Substitutions in an antibody Fv modelled against a Campylobacter AMP-binding enzyme

The target was an AMP-binding enzyme from Campylobacter upsaliensis, possibly just one domain of it, and the binder was an antibody Fv. All structures and binding effects here were computed, and experiments might show something different.

Target sequence: ELGEIEAVLNSHEKIKNSACIFKDDKLIAFYESEEELDLKGFCKQKLPPYMIASSFVRVEKFTLNANGKIDRKILSERA

Starting design: VH: QVQLVQSGAEVRKPGASTKVSCKASGYTFTDYYMHWVRQAPGQGLEWMGIIVPEDGGTTYAQKLQGRVTMTRDTSTSTVYMELSSLRSEDTAVYYCARELKSDKTNAVAFDYWGQGTLVTVSS VL: QSVLTQPSSVSGTPGQRVTISCSGSSSNVALLGANWYQQLPGTAPKLLIYGKSYRASGVPDRFSGSKSGTSASLAISGLQSEDEADYYCAAVDYSLPDIVFGGGTKLTVL

Computed backbone of the complex, before any changes:
């Protein structure tokens, strides 16, 4: 659904995977990485202003649902 | 006190270009994104694109890609919109519009608008 | 032609409550709702509502916005003759990606 944003994030050499959600009227980007990254500038160079997440939240590893895909419901609860 | 003042009405022939200016005052020019929106006579609003005054970055509407160019001059707090290869269907009122800043939502809304510039394309 | 669909016209009498619908999709209105603009004849649009329900500064609370699924709604209670105008919804469409408008709704106050 937000594949263009996630594709840009996934192009970062230190990001293993990413998932974006909308919660409380905000766009939040989660990224799986071994370290904290400053991603706002990275995204601004590659995406239109209205596709820039308002916050970037690092996870060590995404929780997967029964289908082996990122469990976005859990991300919404933790945001 | 926020004010966006646009250049005057223009008449152009098909195939020509037009360049509309929008001078901002009453706020810090480089702190807010600026959009252009047009409205053909008797028709609705159509988004044309966005410019980031701080660095000059732009994104244009899909239908106008390749024909529209937006620029700015930070020393005069002015944005410009140039539309090339004009056709009769480009006849419209062209508005500049400032993007509202909100810490509550990522929604993109326009809180102040210029007075509009009529561009007429006729042979 | 408009990505967002609005009725072409709506009418009401003074004091009544009217609603204007904006039908979008999962790639636009469903995500952050719609913004709403009022346009009086011969003037630039004026922001009323942004996001799903936030009111712009100086807009009376008889104007309200809401979102349900892929649709947004503008409600005007206590209808007044000066509310007669064209009303537009707008949203970011994340699949294009562009900002998109509805076709507009003419509100007539009888």
């Amino acid at each position: 659904e937000l594949g263009e944003i996630e594709a840009v994030l996934n192009s970062h050499e230190k990001i293993k995977n990413s998932a974006c959600i909308f919660k409380d009227d905000k766009l939040i980007a989660f990224y799986e990485s071994e370290e904290e990254l400053d991603l706002k500038g990275f995204c601004k160079q590659k995406l239109p202003p209205y596709m820039i997440a308002s916050s970037f939240v690092r996870v060590e590893k995404f929780t997967l649902n029964a289908n082996g895909k990122i469990d976005r419901k859990i991300l919404s609860e933790r945001a | 006190q926020v004010q966006l003042v646009q250049s005057g009405a223009e008449v152009r022939k098909p195939g020509a270009s037009t360049k509309v200016s929008c001078k901002a005052s009453g706020y810090t020019f480089t702190d807010y994104y600026m959009h252009w929106v047009r409205q053909a006579p008797g028709q609705g609003l159509e988004w044309m694109g966005i410019i980031v005054p701080e660095d000059g970055g732009t994104t244009y509407a899909q239908k106008l890609q390749g024909r529209v160019t937006m620029t700015r001059d930070t020393s005069t707090s002015t944005v410009y919109m140039e539309l090339s290869s004009l056709r009769s269907e480009d006849t419209a009122v062209y508005y500049c519009a400032r993007e509202l800043k909100s810490d509550k939502t990522n929604a993109v809304a326009f809180d102040y608008w210029g007075q509009g510039t009529l561009v007429t394309v006729s042979s | 032609q408009s990505v967002l669909t609005q009725p072409s016209s709506v009418s009401g009498t003074p004091g009544q409550r009217v609603t204007i619908s904006c039908s979008g999709s999962s790639s636009n209105v469903a995500l952050l709702g719609a913004n709403w603009y009022q346009q009086l004849p011969g003037t630039a649009p004026k922001l009323l509502i942004y996001g799903k329900s936030y009111r712009a500064s100086g807009v009376p609370d008889r104007f309200s916005g809401s979102k349900s699924g892929t649709s947004a709604s503008l409600a005007i209670s206590g209808l007044q003759s000066e509310d007669e105008a064209d009303y537009y919804c707008a949203a970011v469409d994340y699949s294009l990606p562009d900002i998109v408008f509805g076709g507009g709704t003419k509100l007539t106050v009888l």

The site lay mostly in loops: L2, the acidic pair D24 and D25, a largely nonpolar stretch from L47 to I52, and S54. Strands contributed F22, K26 and L27, and helices contributed E4, I5 and K46. Binder residues are labelled heavy or light and numbered sequentially along each chain, without an antibody numbering scheme. Unlabelled residues belong to the target.

Step 1. In the light P97L variant, the predicted hold on the target was weaker than in the starting design. The proline, in CDR-L3, had rested against Y50 and M51, with a backbone hydrogen bond to Y50. Leucine kept that bond and the M51 contact but traded packing against Y50 for E4. Light Y94 lost its hydrogen bond to the Y50 backbone, and new contacts elsewhere with I5, P49 and Y50 did not compensate. Proline's rigid ring may have helped shape the loop around Y50.

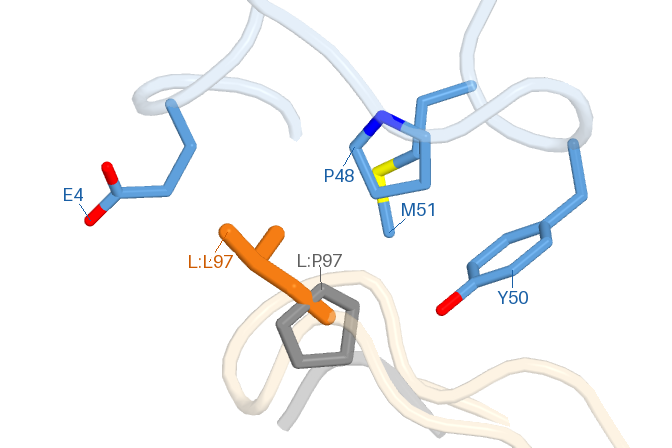
Light P97L is shown with E4, P48, Y50 and M51, with the old side chain gray, the new one orange and target residues blue. These views use one predicted model apiece and draw its polar contacts as dashes; the description keeps to bonds found in a majority of the models.

Step 2. Heavy N106S, light Y94D and light P97N together made the binder far less potent in prediction than the starting design. The variant could not be placed reliably on the target. Heavy N106, in CDR-H3, had hydrogen bonded to S54 and the backbones of D25 and L27, while light Y94 in CDR-L3 had covered L2, F22 and M51. Serine has less reach, and aspartate and asparagine are poor partners for a nonpolar surface, so any of the three could have contributed.

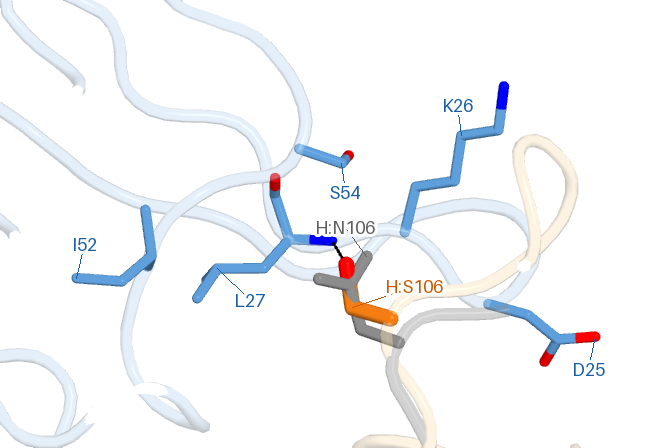
Heavy N106S is shown with D25, K26, L27, I52 and S54.

Step 3. Relative to the starting design, heavy K104R with light L32W seemed to strongly disfavor the modelled complex. No dependable binding arrangement emerged. Heavy K104 in CDR-H3 had only grazed D24, D25 and K26, whereas light L32 in CDR-L1 had sat against F22 and D25. Crowding by the much larger tryptophan was a plausible cause, though neither substitution was tried alone.

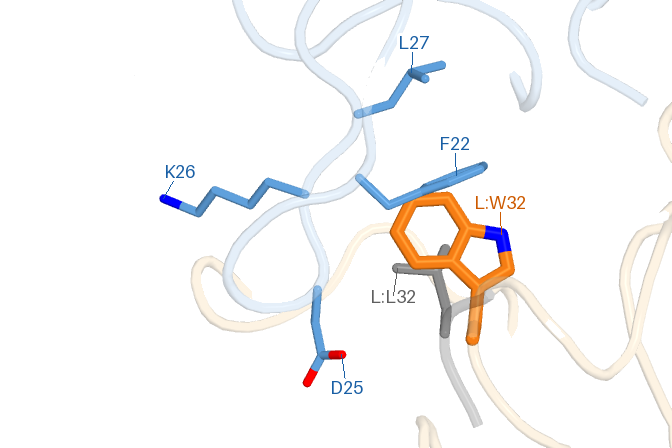
Light L32W is shown with F22, D25, K26 and L27.

Step 4. Judged against the starting design, the heavy N106Q variant's predicted hold was firmer. Glutamine retained the asparagine's hydrogen bonds and its packing against K26 and L27, and added a hydrogen bond to the I52 backbone. Its extra methylene probably let the same amide group reach further among these polar partners. The gain came even though heavy T105 and light Y54 lost their hydrogen bonds with D25. This variant became the best design so far.

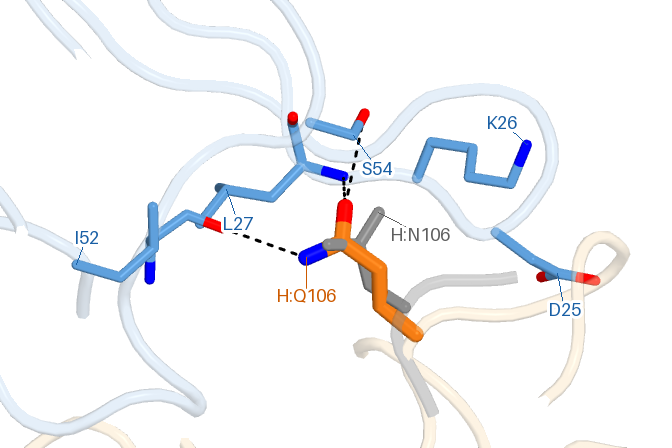
Heavy N106Q is shown with D25, K26, L27, I52 and S54.

Step 5. The variant carrying light L31I and light S95G lost predicted affinity and was set aside. Isoleucine in CDR-L1 still met F22, as leucine had. In CDR-L3, the serine's faint contact with E1 disappeared, and neighboring light Y94 lost its hydrogen bond to the Y50 backbone. Glycine may have loosened the loop, or isoleucine's branching may have fitted F22 less well.

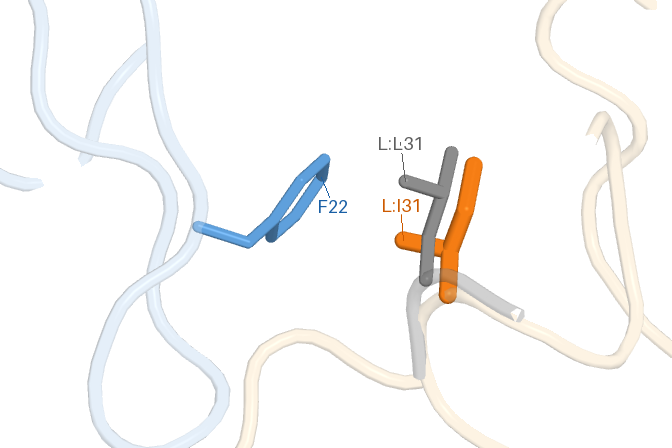
Light L31I is shown with F22.

Step 6. Light K52R appeared to have little effect on predicted binding and was not kept. In the best design so far, this CDR-L2 lysine formed a salt bridge with D25, and arginine did the same. Light S26 gained a hydrogen bond to E1 without evident benefit. Either positive side chain seemed adequate opposite the aspartate.

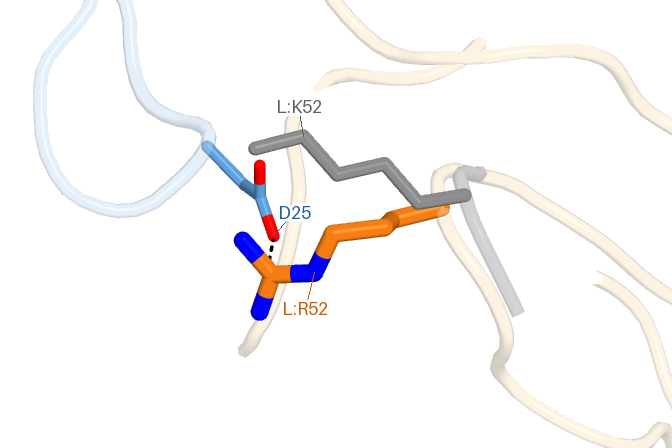
Light K52R is shown with D25.

Step 7. In the heavy I50V and heavy V52M variant, the computed hold was about unchanged, and the pair was not retained. Both positions lay in CDR-H2, facing P49. The smaller valine preserved the isoleucine's contact, and methionine settled against the proline where heavy V52 had only brushed it. Light I99 gained contact with Y50, while heavy T105 lost its packing against D25. The nonpolar surface at P49 apparently tolerated this redistribution of bulk.

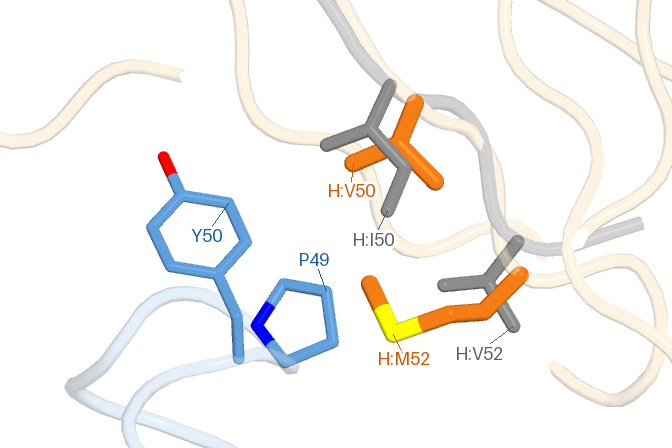
Heavy I50V and heavy V52M are shown with P49 and Y50.

Step 8. Heavy K104H left the binder about as potent in prediction as the best design so far, and was not adopted. Like lysine, histidine only skimmed D24, D25 and K26, and heavy T105 lost its packing against D25. A full positive charge seemed unnecessary at this peripheral position, despite the nearby aspartates.

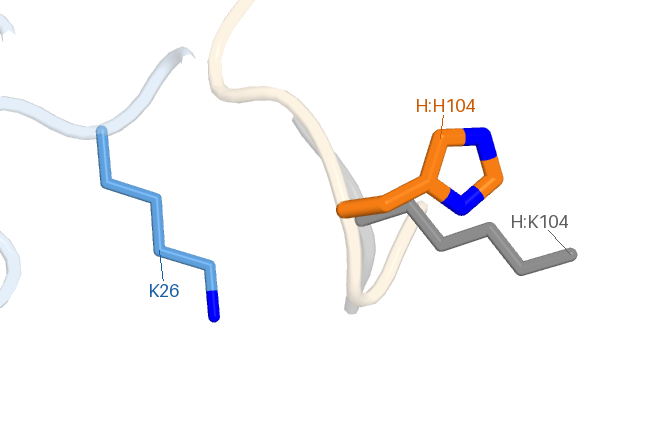
Heavy K104H is shown with K26.

Step 9. Relative to the best design so far, heavy T105F seemed to disfavor the modelled complex, and was dropped. Threonine and phenylalanine both lay against D25 from CDR-H3, so the contacts did not explain the loss. A large nonpolar ring may simply have been a poor neighbor for a carboxylate.

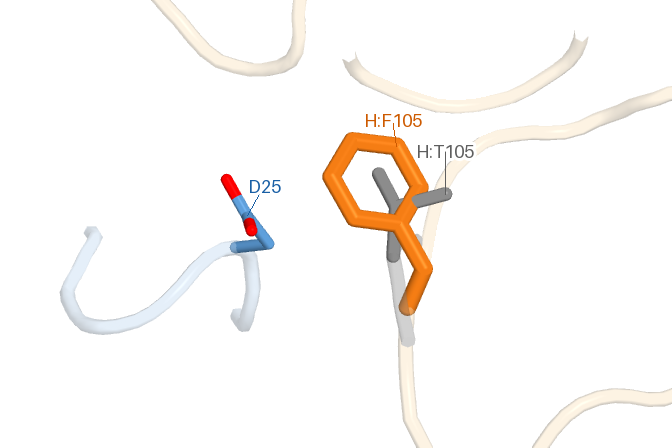
Heavy T105F is shown with D25.

Step 10. With heavy D103E and light I99Y, the predicted hold was firmer than in the best design so far. The CDR-H3 glutamate kept the aspartate's backbone hydrogen bond to K26, and neither isoleucine nor tyrosine at light 99 in CDR-L3 touched the target consistently. The contacts offered no explanation, and neither substitution could be credited alone. Both were carried forward with heavy N106Q.

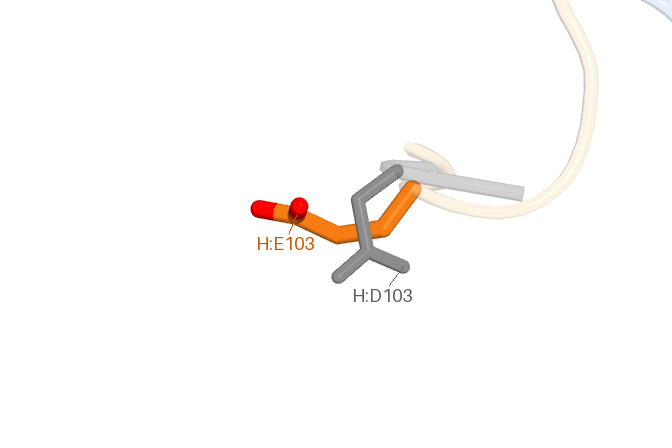
Heavy D103E is shown with no target residue near enough to be drawn.

Step 11. The variant combining heavy I50L and heavy T105S lost predicted affinity and was discarded. Leucine reached Y50 as well as P49, and light Y54 regained its hydrogen bond to D25. Serine, lacking threonine's methyl group, made only slight contact with D25. That retreat was an uncertain explanation, since heavy T105 had lost the same packing in steps 7 and 8 without clear cost. Leucine's different shape could also have been responsible.

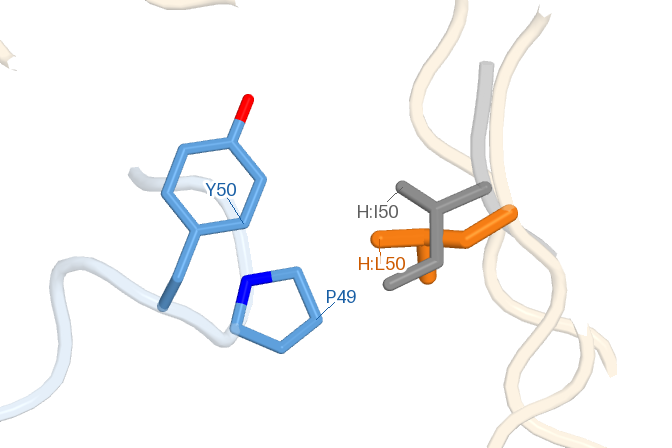
Heavy I50L is shown with P49 and Y50.

Step 12. Heavy Y33D, heavy T59W and light S95H together appeared to improve predicted binding. In CDR-H2, threonine had reached only P48, but tryptophan spread across K46, L47 and P48. Aspartate in CDR-H1 gave up most of the tyrosine's contact with P49, and histidine brushed E4 where serine had brushed E1. Heavy I50 and heavy V108 closed against Y50, and light Y94 reached I5 while losing its hydrogen bond to the Y50 backbone. The broad indole ring was a plausible source of the gain, but it was not tested alone. All three were carried forward.

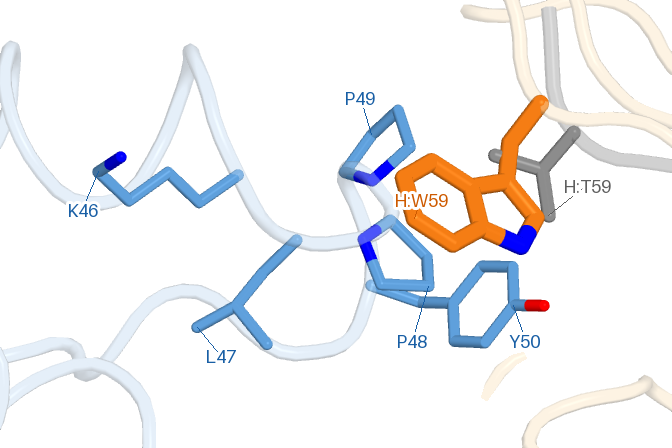
Heavy T59W is shown with K46, L47, P48, P49 and Y50.

Step 13. In the variant with the heavy W59T reversion and light Y94F, the modelled hold was weaker than in the best design so far, which was kept. Threonine again met only P48, and phenylalanine retained L2, F22 and M51 but lost I5. Heavy I50 and heavy V108 withdrew from Y50, and light P97 from P48. This fitted a role for tryptophan in seating the loop, although the missing tyrosine hydroxyl might also have mattered.

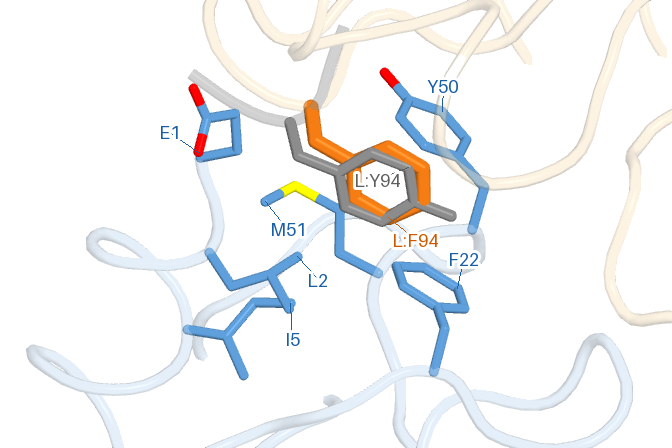
Light Y94F is shown with E1, L2, I5, F22, Y50 and M51.

Step 14. Light L32F, light K52E and light V92E together made the binder far less potent in prediction, and none was kept. The variant had no trustworthy placement, so the causes could only be inferred. Glutamate at light 52 would replace the D25 salt bridge with repulsion, and at light 92 in CDR-L3 it would put a charge where valine had lain against Y50. Phenylalanine at light 32 might have crowded F22 and D25, echoing step 3.

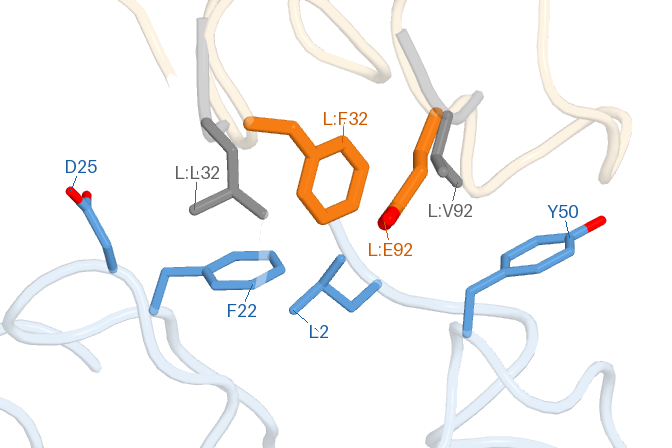
Light L32F and light V92E, laid onto the earlier design's pose, are shown with L2, F22, D25 and Y50.

Step 15. Relative to the best design so far, heavy W59K with light D98H seemed to strongly disfavor the modelled complex, and both were rejected. Lysine touched P48 but lost K46 and L47, and its charge may have been unwelcome near K46. In CDR-L3, histidine only grazed Y50, as aspartate had. Heavy V108 lost Y50, light Y94 lost I5 and light P97 lost P48, which was not offset by restored heavy T105 packing against D25 or the returning hydrogen bond from light Y94 to Y50. Both variants that removed the tryptophan thus fared worse, though each carried a second substitution.

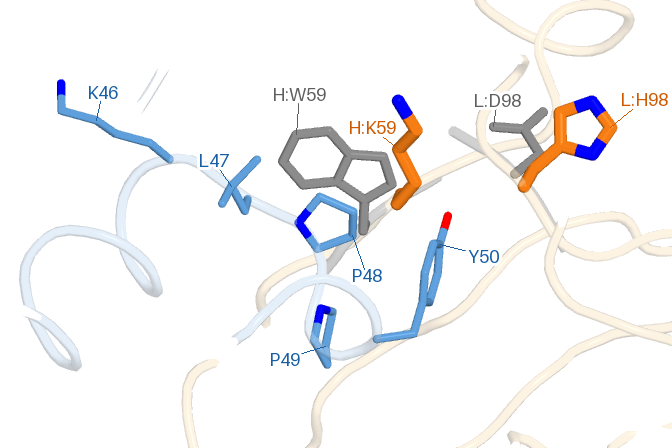
Heavy W59K and light D98H are shown with K46, L47, P48, P49 and Y50.

The best design overall came from step 12 and carried heavy Y33D, T59W, D103E and N106Q, plus light S95H and I99Y. Its interface was modelled with confidence, and it was predicted to bind far better than the starting design.

Final design: VH: QVQLVQSGAEVRKPGASTKVSCKASGYTFTDYDMHWVRQAPGQGLEWMGIIVPEDGGTWYAQKLQGRVTMTRDTSTSTVYMELSSLRSEDTAVYYCARELKSEKTQAVAFDYWGQGTLVTVSS VL: QSVLTQPSSVSGTPGQRVTISCSGSSSNVALLGANWYQQLPGTAPKLLIYGKSYRASGVPDRFSGSKSGTSASLAISGLQSEDEADYYCAAVDYHLPDYVFGGGTKLTVL

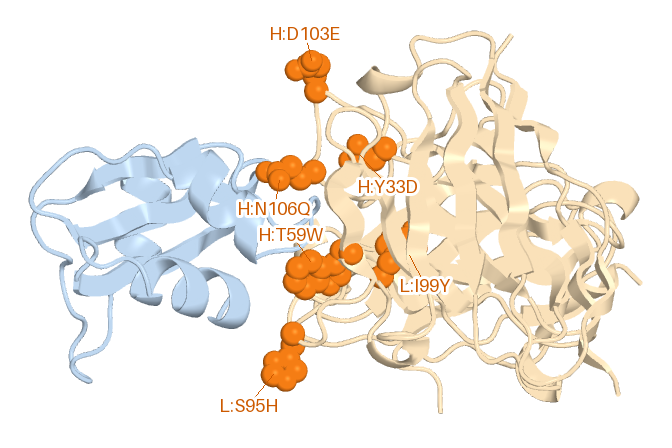
The whole final complex is shown with the target pale blue, the binder pale orange and the side chains that differ from the start as orange spheres.

The predictions favored a binder with broad nonpolar coverage and a few well-placed polar groups. On the polar side, they favored glutamine at heavy 106, reaching S54 and the backbones of L27 and I52, backbone hydrogen bonds from CDR-H3 to D25 and K26, and lysine or arginine at light 52 opposite D25. The best design covered K46 to P48 with a large aromatic at heavy 59 and surrounded P49 and Y50 with heavy W47, I50, V52 and V108 and light V92 and P97. Light Y94 spanned L2, I5, F22 and M51, and leucines at light 31 and 32 met F22.

The clearest substitutions to avoid, each predicted to weaken binding alone, were leucine at light 97 and phenylalanine at heavy 105. Evidence from combined substitutions also argued against aromatic bulk at light 32, acidic residues at light 52, 92 or 94, and threonine or lysine in place of heavy W59.